The target was a GCN5-related N-acetyltransferase from Bacillales.

Target sequence: MDSLNHSANIRIAINEHGDQGKGYGTEALVLMLGYGFGICNLHRIELNVFDFNEKAIRCYEKVGFQREGVQRDALFYNHQYHDSILMSMLQHEYRDRYVKQAES

Starting binder sequence: SPRERLREAILDAAANGAPELFGPGLSFIDKVFGRDAAIDFLRELIERLRRRDQSDPDVREILRMAERNLRRAERGEPILLIPPRN

Predicted structure:
Amino acid sequence: MDSLNHSANIRIAINEHGDQGKGYGTEALVLMLGYGFGICNLHRIELNVFDFNEKAIRCYEKVGFQREGVQRDALFYNHQYHDSILMSMLQHEYRDRYVKQAES
Amino acid sequence: SPRERLREAILDAAANGAPELFGPGLSFIDKVFGRDAAIDFLRELIERLRRRDQSDPDVREILRMAERNLRRAERGEPILLIPPRN
Repeated sequence: MDSLNHSANIRIAINEHGDQGKGYGTEALVLMLGYGFGICNLHRIELNVFDFNEKAIRCYEKVGFQREGVQRDALFYNHQYHDSILMSMLQHEYRDRYVKQAES
Repeated sequence: SPRERLREAILDAAANGAPELFGPGLSFIDKVFGRDAAIDFLRELIERLRRRDQSDPDVREILRMAERNLRRAERGEPILLIPPRN
């Protein structure tokens, strides 16, 4: 019985020059969460996102990820250090947001 | 199948220049479906991106990242999602 250790970590670095999302990534990201939580029965999905990627952070928050912590100076890039932000979602949060609403 | 439906959704989003999905999508496929699936995904993504308008800087950036990661994946190296500095 190993329900509490079912987790996946996704490492993310995204271009500072990137365009703001047009919704394509949001839909596919929600499908990815549905596969992980629903089919793989993961309890938790987590990701790391670098602090300069504000568009991606907003996208992940919009989808339902919550910030949990910061890995200070985790990346040296463009002659300076950057933090990595840890974000996560739990299975029950996914179900409350996407499954229970769909029942109506 | 749910796996193929998910793969196609990730592929379509990344091919339309959605950088917020390329990293998470590739990482998920690599970790959950395995390295061979990641390689197959990258090859198809590169084909689709090469058919897109190359004047779009997001398309060019994702293409460069996809090409770099295909070479890394074929060599057994970890996925690298840090954008190239240029």

Every structure and binding outcome described here was computed, not measured.

## Mutant 1: E61->H

Binder E61, in helix 4, lay against target N15. The mutant was predicted to bind comparably to the parent sequence and was not kept. Histidine reached target H17 instead, apparently an even exchange.

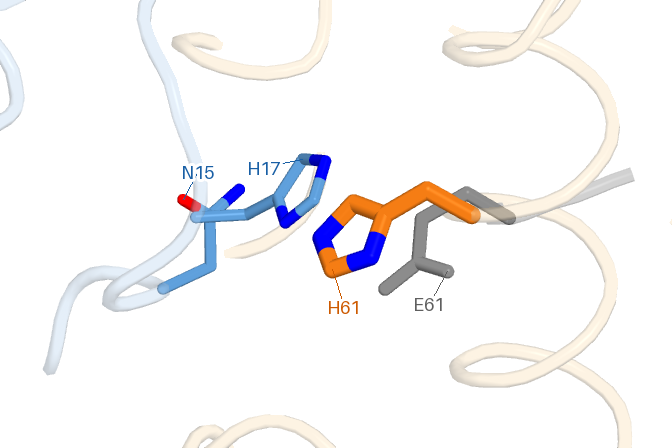
E61->H near target N15 and H17, with the old side chain gray, the new one orange and target residues blue. Each close-up shows one of several predicted models, with close polar atoms joined by dashes; the text follows the consensus of the predictions, so the two can differ.

## Mutant 2: R85->F

R85, in the binder's tail, had no steady target contact. Predicted binding held, and the parent sequence stayed. The new ring met target Y77, but this aromatic pairing seemed to add little.

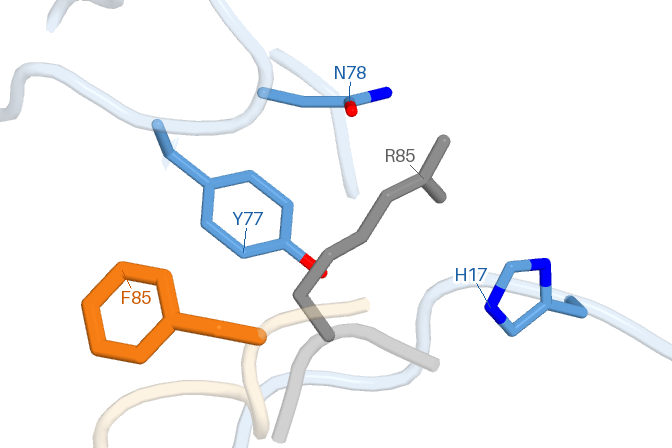
R85->F near target H17, Y77 and N78.

## Mutant 3: A18->V and P24->I

Binder loop residue A18 touched target Y24, and P24, in helix 2, touched target I12. The substitutions left the modelled binder about as sticky as before and were dropped. V18 only grazed target Y24 and G25, while I24 reached I10, I12 and M32 without evident benefit to the pair.

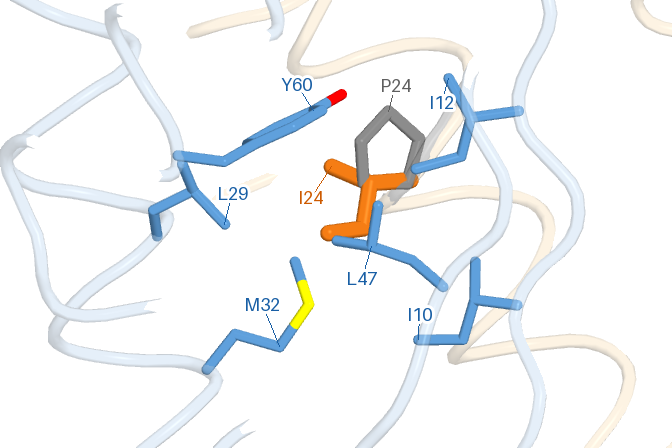
P24->I near target I10, I12 and M32.

## Mutant 4: F33->Y

Binder F33, in helix 2, rested on target Y35. Predicted binding came out weaker than for the parent sequence, which stayed. The mutant could not be placed reliably; its added hydroxyl may have suited this ring contact poorly.

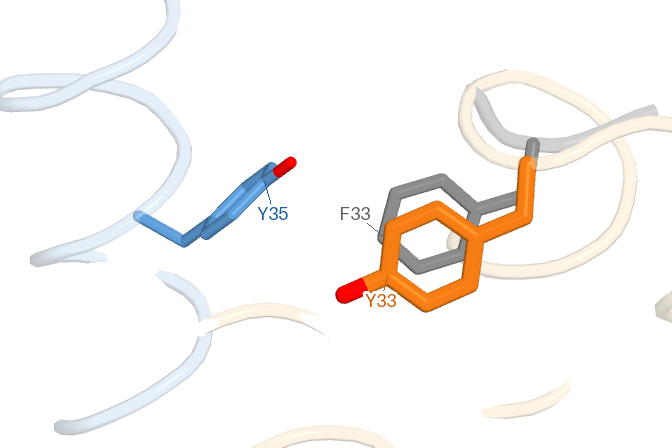
F33->Y beside target Y35.

## Mutant 5: A13->D and I82->F

Binder A13, in helix 1, touched target Y24, and I82, in the tail, touched target L75. This mutant was predicted to bind less tightly and was discarded. Its placement was uncertain, leaving either the new charge or the larger ring as a possible cause.

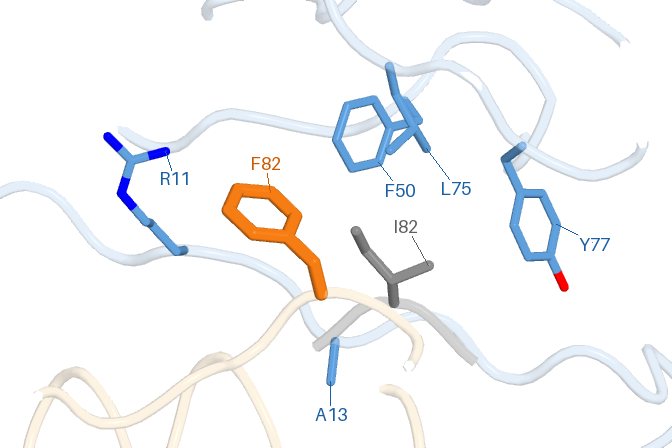
I82->F near target F50, L75 and Y77.

## Mutant 6: E20->D and K31->F

In binder helix 2, E20 grazed target I14 and Y60, while K31 hydrogen-bonded to the backbone of target N9. The complex showed essentially unchanged predicted binding, and neither substitution was kept. D20 sat near the like-charged target D19, and F31 traded the hydrogen bond for contact with target M1 and A8, suggesting that bond was dispensable.

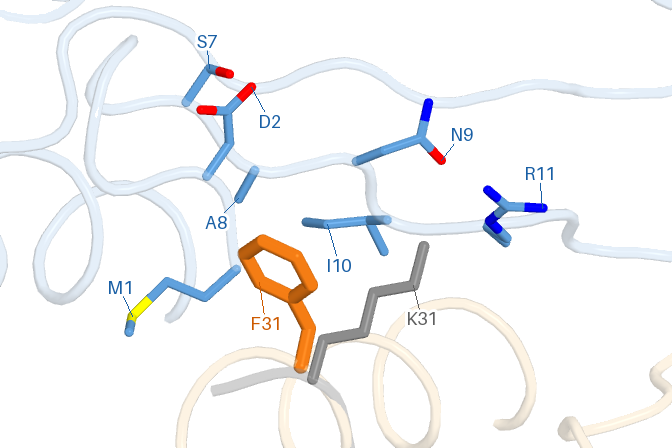
K31->F near target M1, A8 and N9.

## Mutant 7: A9->S and P83->F

Binder A9, in helix 1, brushed target A28 and L31; P83, in the tail, lay on target I14 and N15. The mutant was a weaker predicted binder and was set aside. No reliable arrangement emerged. Serine added polarity beside nonpolar residues and phenylalanine replaced a rigid proline, so either could have contributed.

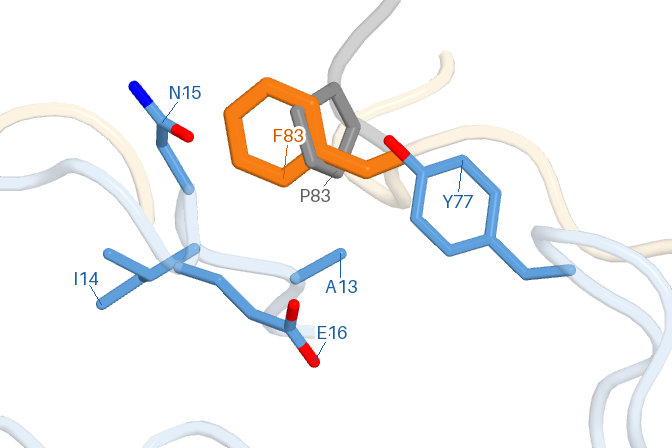
P83->F, overlaid on the parent's pose, near target I14 and N15.

## Mutant 8: P84->Q and R85->E

Neither binder tail residue touched the target steadily. Predicted binding improved, and this mutant became the parent sequence. Q84 remained unengaged, while E85 met target Y77. Binder L81 gained a backbone hydrogen bond with target A13, and P83 also contacted A13, although binder K31 lost its hydrogen bond. The tail may have settled better, but neither substitution was tested alone.

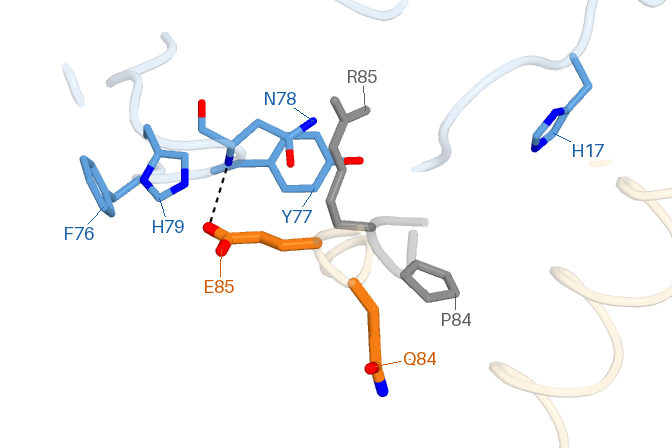
P84->Q and R85->E near target F76, Y77 and N78.

## Mutant 9: F28->V

Binder F28, in helix 2, lay across target M32, Y35 and G36. The substitution made the modelled binder far less sticky and was rejected. No dependable pose remained. Valine was probably too short to cover this helical surface, where glycine left room for a ring.

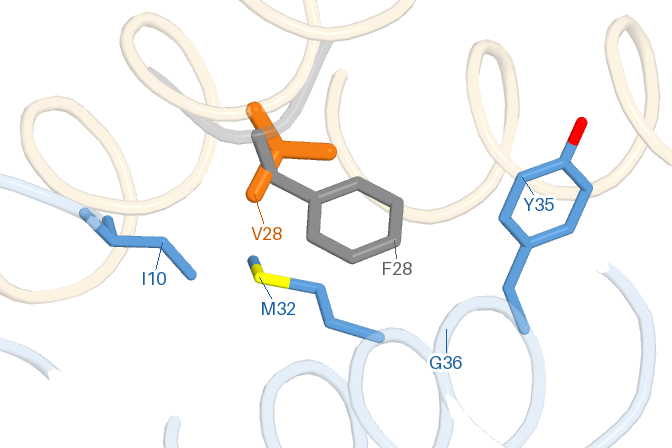
F28->V near target M32, Y35 and G36.

## Mutant 10: L6->R and L21->A

Binder L6, in helix 1, nestled against target L31, M32 and Y35; L21, in helix 2, covered target G25 and A28. Predicted binding came out far weaker, so the parent sequence stayed. The mutant had no settled placement. Charge in a nonpolar patch and lost bulk were both plausible causes.

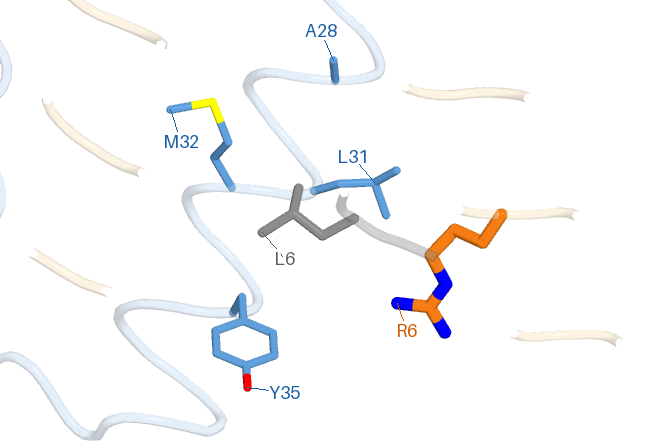
L6->R, overlaid on the parent's pose, near target L31, M32 and Y35.

## Mutant 11: A9->S and I10->E

In binder helix 1, A9 touched target A28 and I10 touched target M32. This mutant was predicted to bind far less tightly and was dropped. Its position was unresolved. Both substitutions put polar groups against nonpolar residues, probably costing hydration without providing partners.

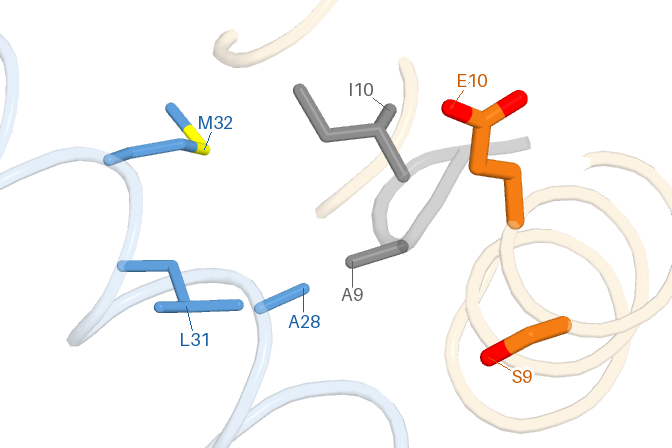
A9->S and I10->E, overlaid on the parent's pose, near target A28, L31 and M32.

## Mutant 12: A18->Q

Binder A18 only skimmed target G25. The complex showed improved predicted binding, and the mutant became the parent sequence. Glutamine lightly touched target G23, Y24 and G25. Binder E20 replaced A13 and N16 against target Y24, K31 regained its hydrogen bond, and E61 met target N15. Glutamine's own contacts explained little, so the benefit may have been indirect.

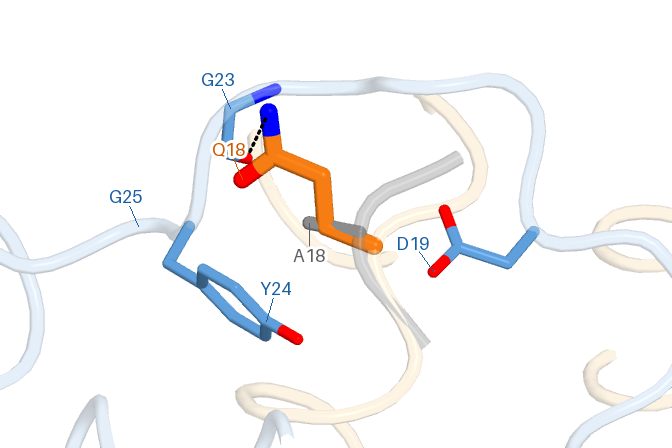
A18->Q near target G23, Y24 and G25.

## Mutant 13: S27->A and F28->M

Both binder residues touched target I10, and F28 also covered M32, Y35 and G36. The mutant was a far weaker predicted binder and was not kept. It could not be positioned confidently. As with valine earlier, losing the flat ring was a likely cause, though S27->A may have contributed.

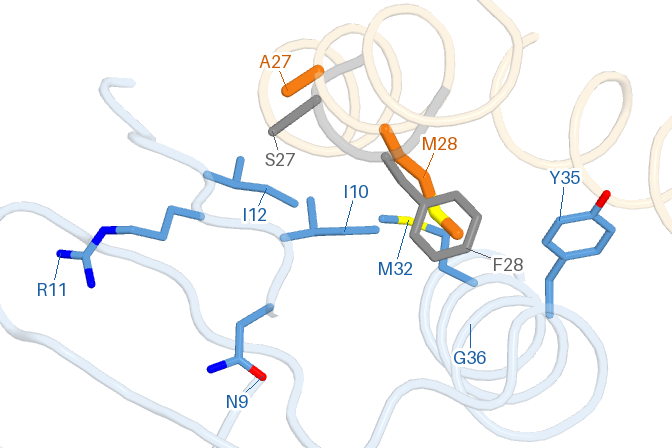
S27->A and F28->M near target I10, M32 and Y35.

## Mutant 14: L21->F and P24->G

Binder L21 contacted target G25, A28 and L29, while P24 sat against target I10, I12 and M32. Predicted binding worsened sharply, and the parent sequence stayed. The model gave no trustworthy pose. Phenylalanine may have crowded the target helix, or glycine may have left a gap and loosened the binder's helix.

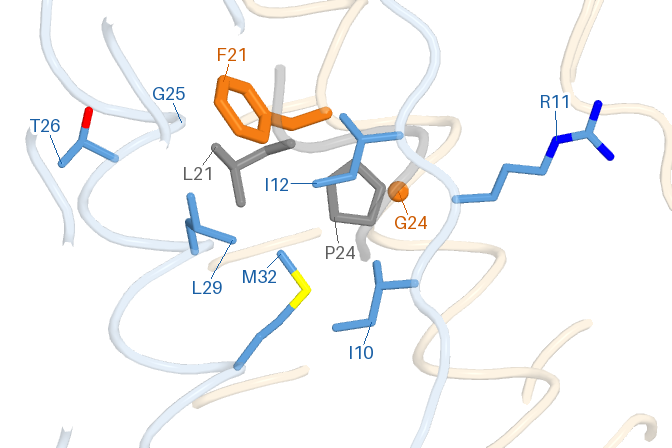
L21->F and P24->G near target I10, I12, G25, L29 and M32.

## Mutant 15: N16->Q and L21->V

Binder N16, in helix 1, had no steady contact, and L21 lay on target G25, A28 and L29. The substitutions made the modelled binder far stickier, and both entered the parent sequence. Q16 grazed target K22, and V21 kept G25 and A28. Binder P24 now reached target L29, while E20 moved from target Y24 to C59. The smaller valine perhaps let helix 2 seat more closely, although its effect was not isolated.

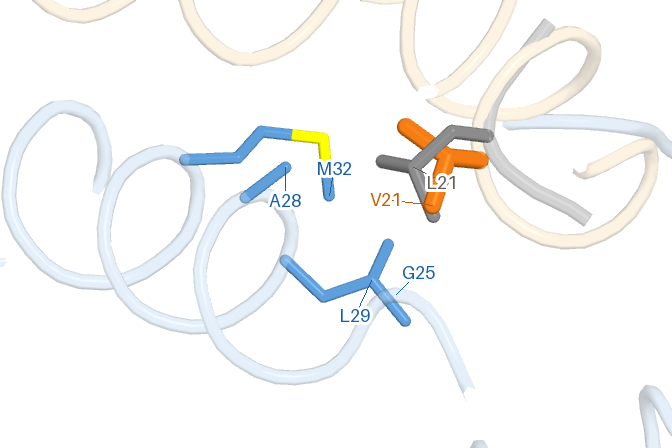
L21->V near target G25, A28 and L29.

## Mutant 16: G25->I

Binder G25, in helix 2, just brushed target M32. Predicted binding came out far weaker, and the substitution was rejected. Isoleucine contacted target A28 and M32, but the binder shifted: its P2 lost target Y35 and I39, and its L6 exchanged M32 for I39. The added bulk probably wedged the helices out of position.

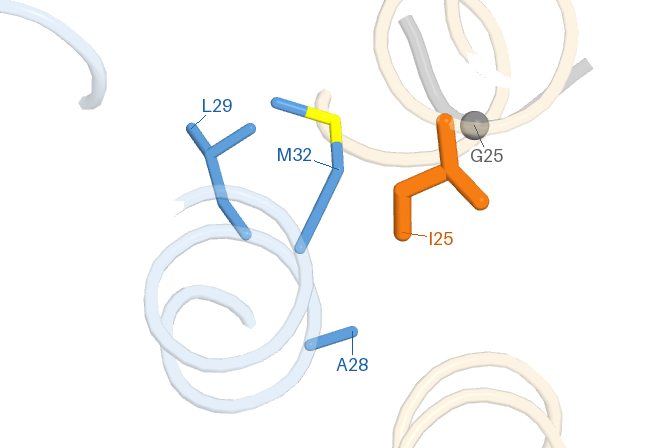
Binder G25->I near target A28, L29 and M32.

## Mutant 17: F33->Y and D58->Y

Binder F33 touched target Y35. D58, in binder helix 4, hydrogen-bonded to the backbone of target H17 and G18 and formed a salt bridge with K22. This mutant was predicted to bind far less tightly and was discarded. Y33 still met Y35. Y58 kept the H17 bond and touched target Q20, but lost the G18 bond and salt bridge; binder G17 and E20 also lost hydrogen bonds. Removing the charge probably unsettled this network, though F33->Y had already been unfavorable alone.

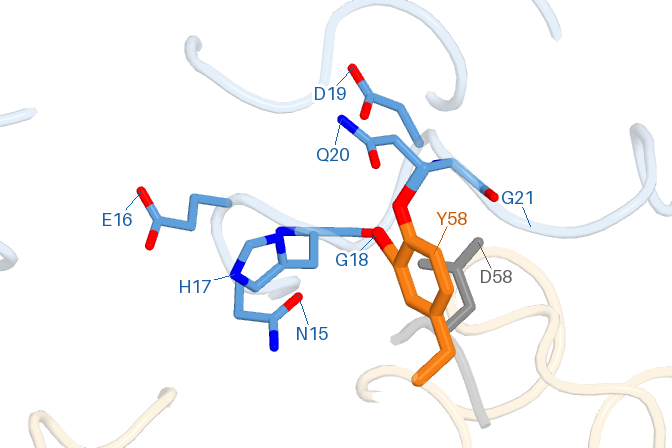
D58->Y near target H17, G18 and Q20.

## Mutant 18: P2->A and V21->A

Binder P2, in helix 1, touched target Y35 and I39, and V21 covered target G25 and A28. The complex showed greatly impaired predicted binding, so the parent sequence stayed. A2 retained only Y35, A21 made just glancing contact, and binder D58 lost its bond to target G18. Both truncations likely thinned the nonpolar packing.

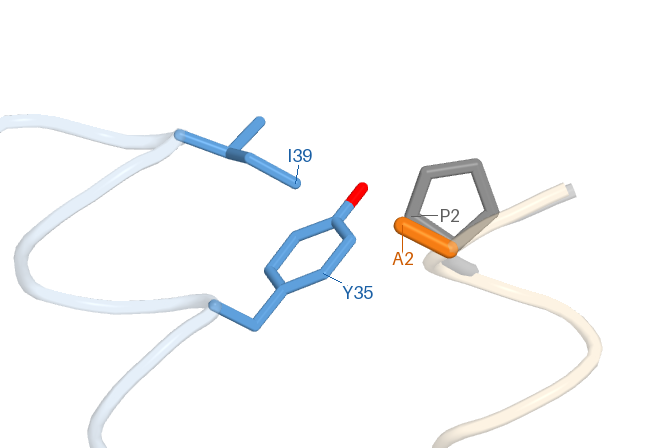
P2->A near target Y35 and I39.

## What the predictions favored

The best design was mutant 15, carrying N16->Q, A18->Q, L21->V, P84->Q and R85->E. It had a confidently modelled interface and was predicted to bind far better than the starting binder.

Final binder sequence: SPRERLREAILDAAAQGQPEVFGPGLSFIDKVFGRDAAIDFLRELIERLRRRDQSDPDVREILRMAERNLRRAERGEPILLIPQEN

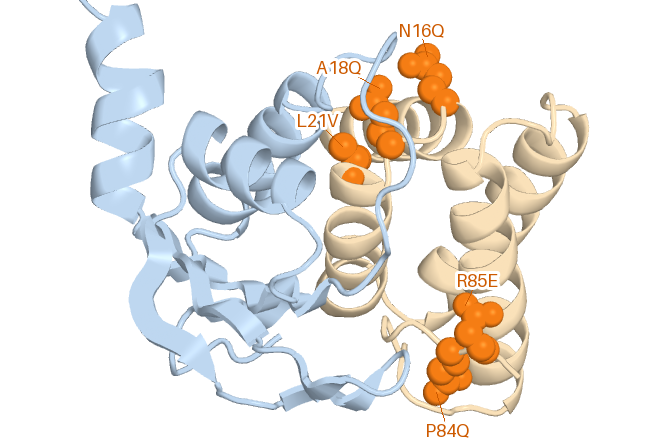
The final complex, with the target pale blue, the binder pale orange and substituted side chains as orange spheres.

The predictions favored nonpolar coverage of the target helix running from A28 to I39, together with its I10 and I12. Binder P2, L6, A9, P24, F28 and F33 supplied it. Single substitutions supported phenylalanine at binder positions 28 and 33, and glycine over a bulky residue at 25. Evidence from paired substitutions pointed to a medium-sized branched residue at 21, with valine faring best.

Beside this core, the models favored polar partners for the target's loops. In the final binder, Q18 and E20 hydrogen-bonded to the backbone of target G25, while the acidic D56 and D58 paired with target K22. The tail, carrying Q84 and E85, held target A13 through the backbone of L81, with I82 against target F50 and P83 against F52, L75 and Y77.

The predictions argued against polar or charged groups at binder positions 6, 9 and 10, trimming the side chains at 2, 21 or 24 too far, and removing the charge at 58, although each was tested only alongside another substitution. Added contacts were no guarantee of better predicted binding, especially when extra bulk displaced existing ones.